How can a binder grip a surface where greasy side chains sit among acids and polar backbone groups? This site on a bacterial YbgC/FadM family acyl-CoA thioesterase poses that problem for a 122-residue nanobody. All structures and outcomes here come from computation, not experiment.

Target sequence: MNDSNRQTHLFSAQVYYEDTDHSGVVYHANYLKFFERAREDIIGISKLSDMWHEQGIGFAVYKVSLGFHDGAVFGDLLDIKTTWEKQGDYRVVFFQEAWRPDATKPAVTCTLELVCLGPNKKLIPIPDLDFLI

Starting nanobody: QVQLQESGGGLVQAGGSLRLSCTTSGFTFPRGGVSWFRQAPGEEREFVGAILWRGRIRYYADSVKGRFTISRDNAKNTFYLQMNSLKTEDTAVYYCAAGSRVTTNSQLYDYWGQGTQVTVSS

Structure prediction before any mutation:
């Protein structure tokens, strides 16, 4: 893996009973919540709050694509690996993986595009943020 | 206040092994972890590997994968870097770092040890 221009972030998400469905595995939509929590850790919850309350600036998900390769179960501590790249001035693309304990490949993969909206809901450039440097 | 101290560096022949320790105190980041970086003269700090405080995740740079292992002893507040099959290109000052985010980007860490020299001779 070439790491010269690419950062990796590591995060853990505990699977609780409430995250699972009748089949006994994590309901597929709940992976979006695990991935979102990882992205919030990267950006910083306080930073996100300040952007909204001080400047009227927020992120919006433009596009998401998920691949489901295995089902996590109650009690799993998922390893969330995230990498990203800024694409031009207006998008950050995140690549996220959810890994079950001791797995040799990710259970769920995700590609997600974030854009930034200003107070009038217009697309604005991605602000200067420490994780993008 | 978070403090980090590395130990265990030294001179070793290529092919040898060495174990570094990072003793931590004041660690208050429940979602964070400890990362190891290294720096050769005239180069930028290079990510070596990381372990989260919580969970089992361990992540290694490709240049050391399969040769280096990170572990921890929570009872001693100590993290270890076991370095096997050492090569001359592993020669560097090794640092441990801590923060609330665990990333490969050294500039996002606020707490660093002083460093310990590892020298691998041919």

Numbering runs sequentially along each chain, without an antibody scheme. In the starting design, our first lead, CDR3 pairs with the backbone of target T8 and L10, with CDR1 and CDR2 touching nearby.

## Variant 1

Q: Were the binder to carry I57L, how would it fare against the starting design?

A: Likely better. In CDR2, isoleucine rests against target D79, while leucine also reaches L10. Moving the branch outward probably improves the nonpolar fit. This becomes the current lead.

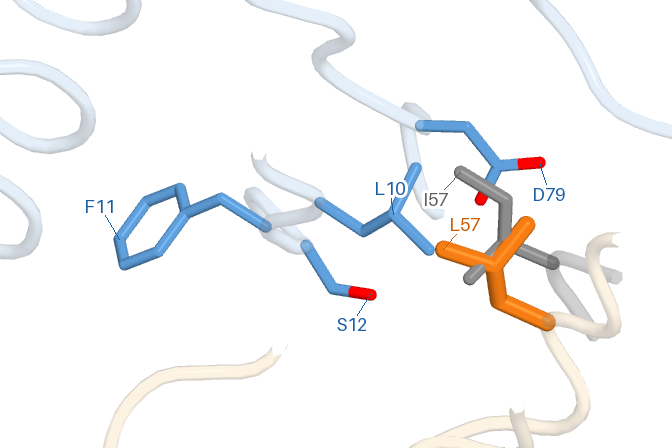
I57L beside target L10 and D79, with the old side chain gray, the new one orange and target residues blue. The close-ups each come from a single predicted structure, whose polar contacts are dashed; the description keeps to bonds found in a majority of the models.

## Variant 2

Q: Assuming L57K/R101N were built, would it beat the current lead?

A: Probably not; it would fall far short. In the lead, L57 touches target L10, and CDR3's R101 lies against target D41 and I42 and forms a salt bridge with D130. The variant has no reliable pose, and neither substitution can be blamed alone.

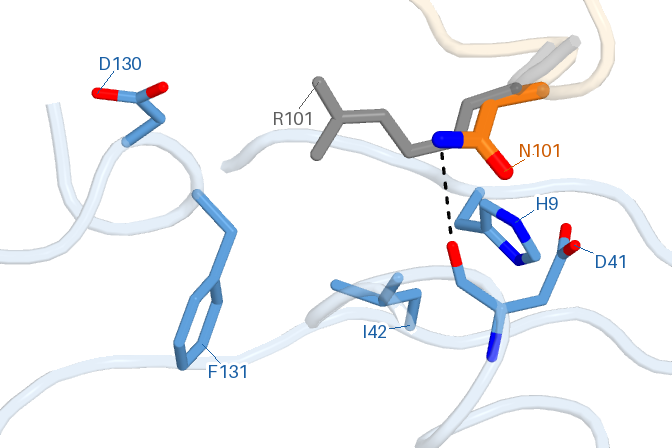
R101N near target D41, I42 and D130.

## Variant 3

Q: Does R101K/L108I cost us anything in binding?

A: Yes, predicted binding falls. K101 hydrogen-bonds to the target's D41 backbone but gives up arginine's contacts with I42 and D130. Also in CDR3, I108 loses leucine's hold on target D130 and F131. Conserving charge and hydrophobicity is apparently not enough.

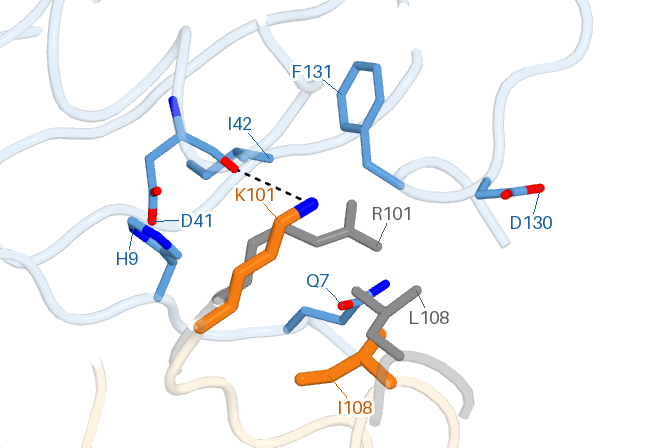
R101K/L108I with target D41, I42, D130 and F131.

## Variant 4

Q: Relative to the current lead, would A50W/L57Y be expected to raise or lower binding?

A: Lower it sharply, most likely. CDR2's A50 only grazes target L10, which L57 also touches. Two large rings may crowd this spot, though no dependable pose emerges to confirm it.

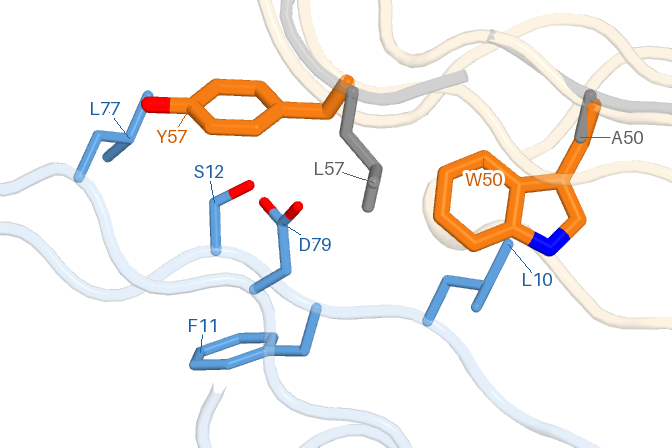
A50W/L57Y laid onto the earlier design's pose, near target L10 and D79.

## Variant 5

Q: Were the binder to carry N105I, how would it fare?

A: Likely better than the current lead. This CDR3 residue trades a hydrogen bond to target Q7 for packing against W84, F131 and I133, while still touching Q7. That nonpolar patch plausibly suits isoleucine. Hydrogen bonds also appear from binder R56 to target D79 and from binder T104 to target Q7. The lead now carries I57L/N105I.

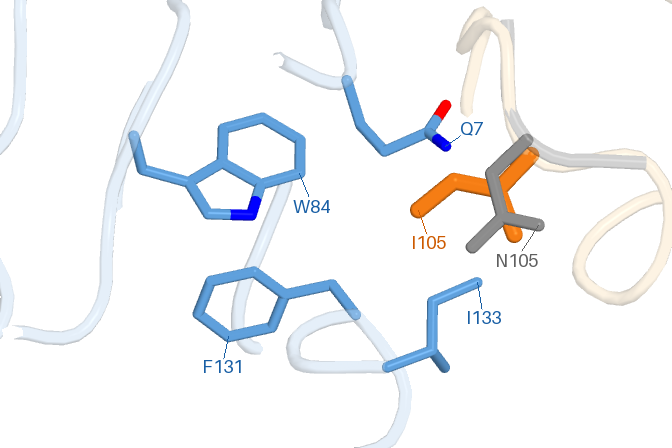
N105I among target Q7, W84, F131 and I133.

## Variant 6

Q: If G55D/R101K were built, would it beat the current lead?

A: Probably not; it would trail badly. No clear pose emerges. Aspartate at CDR2 position 55 might repel nearby target D79, and lysine may again miss arginine's salt bridge to target D130.

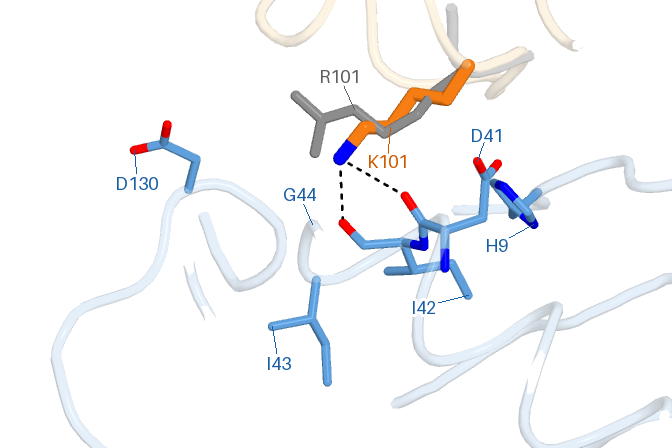
R101K near target D41, I42 and D130.

## Variant 7

Q: Does Y59Q cost us any binding?

A: Yes, a large loss is predicted. CDR2's Y59 hydrogen-bonds to target T8 and lies across T8, L10 and K81. Glutamine can also form hydrogen bonds, yet the pose becomes uncertain, suggesting that the ring's breadth and reach matter.

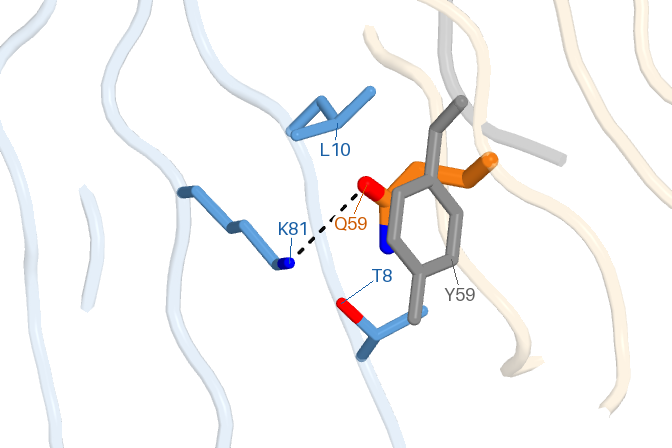
Y59Q beside target T8, L10 and K81.

## Variant 8

Q: Would L52D/I105T be expected to raise or lower binding?

A: Most likely lower it, far below the current lead. CDR2's L52 covers target L10 and F11, while I105 meets the target's W84 patch. Both replacements bring polarity to greasy surfaces, which may explain why no convincing pose remains.

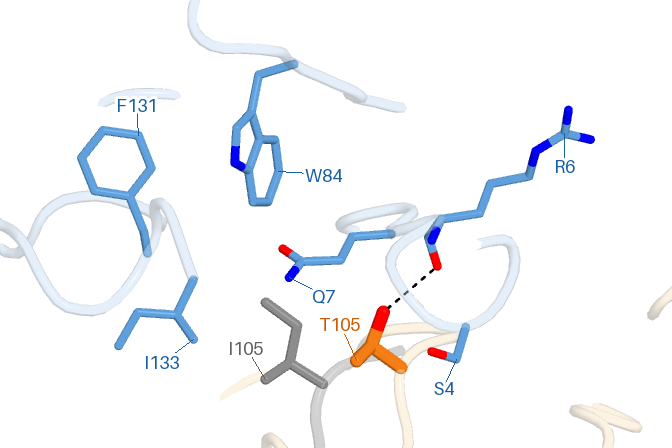
I105T near target Q7, W84, F131 and I133.

## Variant 9

Q: How would a binder carrying L57V fare against the current lead?

A: Likely much worse. Leucine touches target L10 and D79, with a backbone hydrogen bond to D79; valine leaves the placement unresolved. Shorter, and branched near the backbone like the original isoleucine, it probably cannot reach L10.

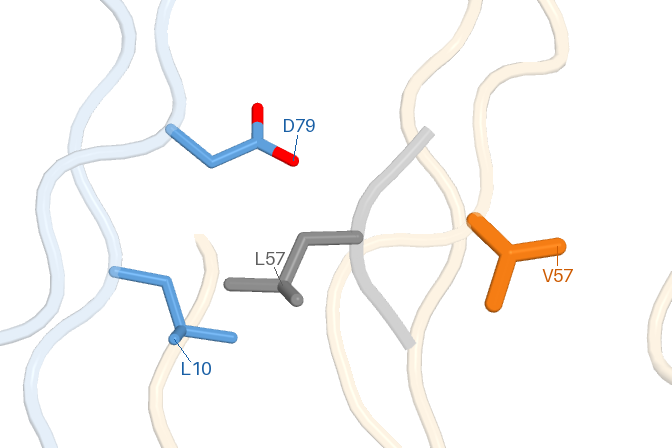
L57V beside target L10 and D79.

## Variant 10

Q: Assuming Y59N/T103Y were built, would it beat the current lead?

A: Probably not, and by a wide margin. The variant removes the ring over target T8, L10 and K81 and adds bulk where CDR3's T103 meets target H9. No trustworthy pose results. Y59Q suggests that losing the ring could suffice, so T103Y's effect stays unknown.

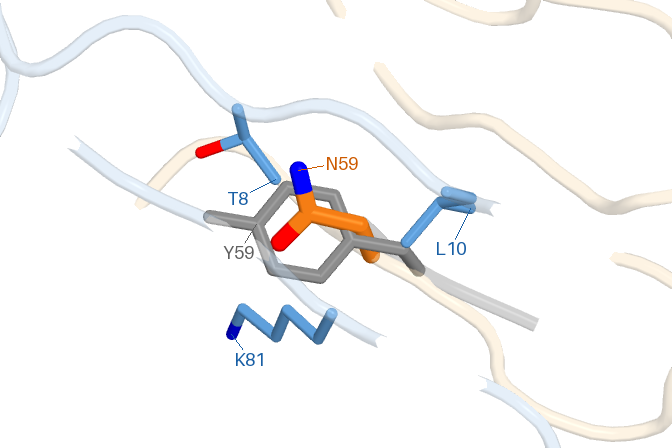
Y59N with target T8, L10 and K81.

## Variant 11

Q: Does L52K cost us anything?

A: Yes, predicted binding drops steeply. Lysine puts a charge where leucine covers target L10 and F11, and the model settles on no pose. Stripping water from that charge is probably too costly.

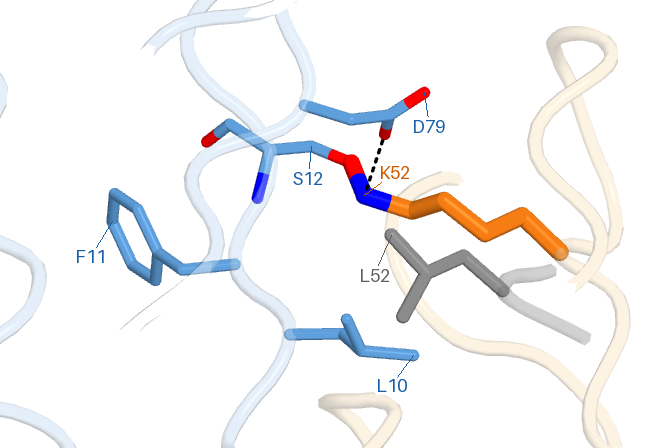
L52K near target L10, F11 and S12.

## Variant 12

Q: Should L108K raise or lower binding relative to the current lead?

A: Lower it greatly, most likely. L108 sits against target D130 and F131. Lysine could in principle pair with the acid, but no reliable pose appears, suggesting that nonpolar packing matters more here.

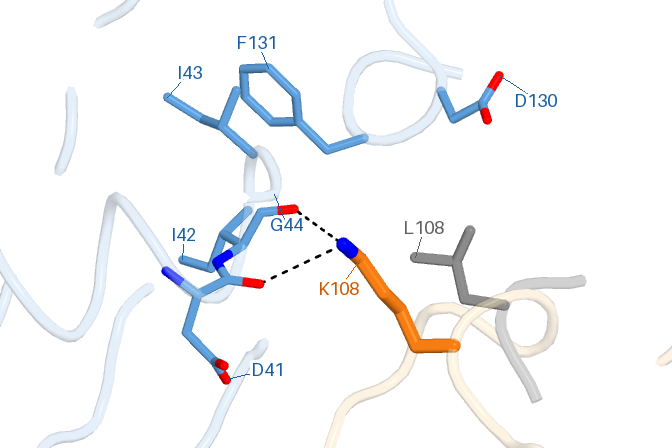
L108K near target I42, D130 and F131.

## Variant 13

Q: Were the binder to carry L52F, how would it fare?

A: Likely worse than the current lead. Phenylalanine keeps leucine's contacts with target L10 and F11, and binder T103 gains a hydrogen bond to the target's T8 backbone. However, binder R56 and L57 lose their backbone bonds to target D79, and Y59 its bond to T8. The larger ring may nudge CDR2 out of place.

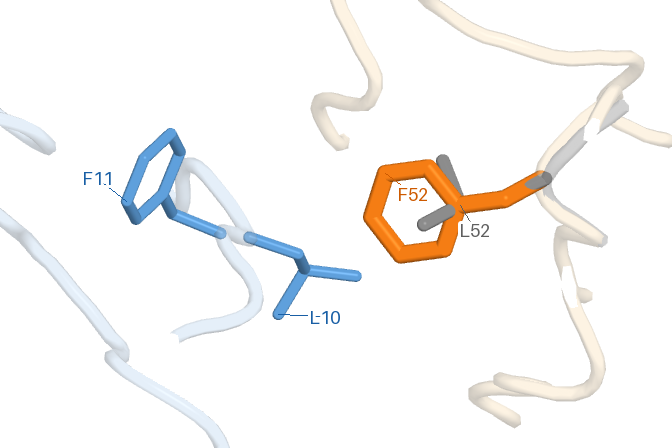
L52F at target L10 and F11, with the old binder laid onto the new pose.

## Variant 14

Q: If G55Q were built, would it beat the current lead?

A: Probably not; it would lag far behind. Glycine just brushes target S12, L77 and D79, and glutamine leaves the pose in doubt. Together with the G55D-containing variant, this hints at tight space or a backbone shape that favors glycine.

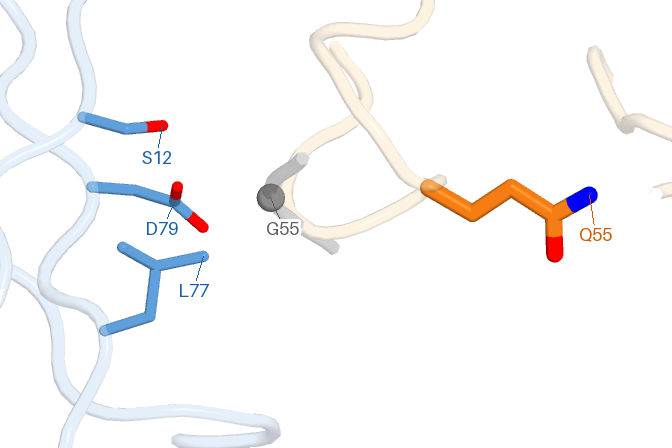
G55Q laid onto the earlier design's pose, beside target S12, L77 and D79.

## Variant 15

Q: Does R31N/Q107R cost us any binding?

A: No, it is predicted to gain. In CDR1, N31 keeps arginine's contact with target F11. In CDR3, Q107 hardly reaches target I133, whereas R107 rests on it and hydrogen-bonds to the D130 backbone. These contacts may outweigh the lost bond from binder T104 to target Q7, but neither substitution is tested alone. Both join the lead.

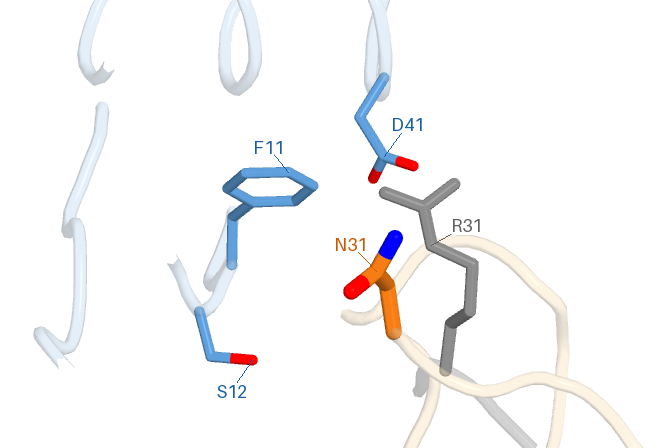
R31N near target F11, S12 and D41.

## Variant 16

Q: Would L108N be expected to raise or lower binding relative to the current lead?

A: Lower it severely, most likely. Asparagine gives up leucine's packing against target D130 and F131 and merely skims Q7. Binder R101 also loses its packing against target D41 and I42 and its D130 salt bridge, so L108 may brace that arginine.

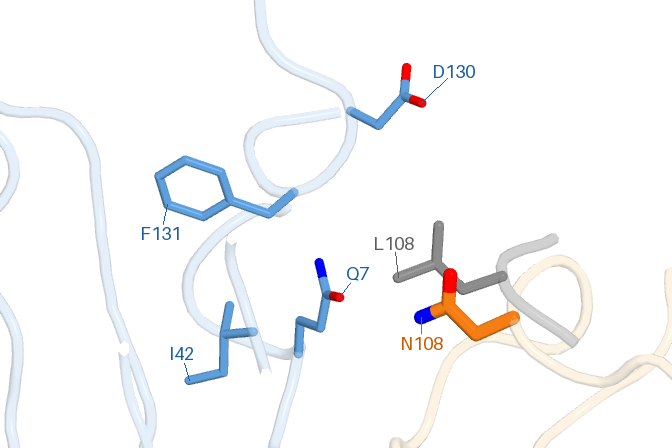
L108N with target Q7, I42, D130 and F131.

## What the predictions favor

The best design overall carries R31N/I57L/N105I/Q107R and is predicted to bind far better than the start, with a confidently modelled interface.

Final sequence: QVQLQESGGGLVQAGGSLRLSCTTSGFTFPNGGVSWFRQAPGEEREFVGAILWRGRLRYYADSVKGRFTISRDNAKNTFYLQMNSLKTEDTAVYYCAAGSRVTTISRLYDYWGQGTQVTVSS

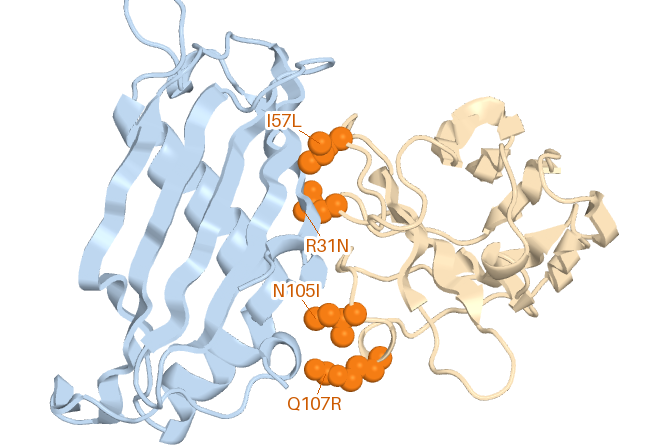
The final complex, with the target pale blue, the binder pale orange and the R31N/I57L/N105I/Q107R side chains as orange spheres.

The favored designs pair the backbone of binder V102 and T104 with target L10 and T8, then surround that pairing with closely fitted side chains. Around target L10, the predictions favor leucines at binder positions 52 and 57, tyrosine at 59 and glycine nearby at 55. Around target F131, they favor isoleucine at 105 and leucine at 108. Arginines at binder 101 and 107 engage target D130, although their support comes only from paired substitutions.

The predictions argue against putting charged or small polar residues on these nonpolar patches, removing the ring at 59, or crowding CDR2. Even among hydrophobic side chains, they favor a particular length and branching at each position.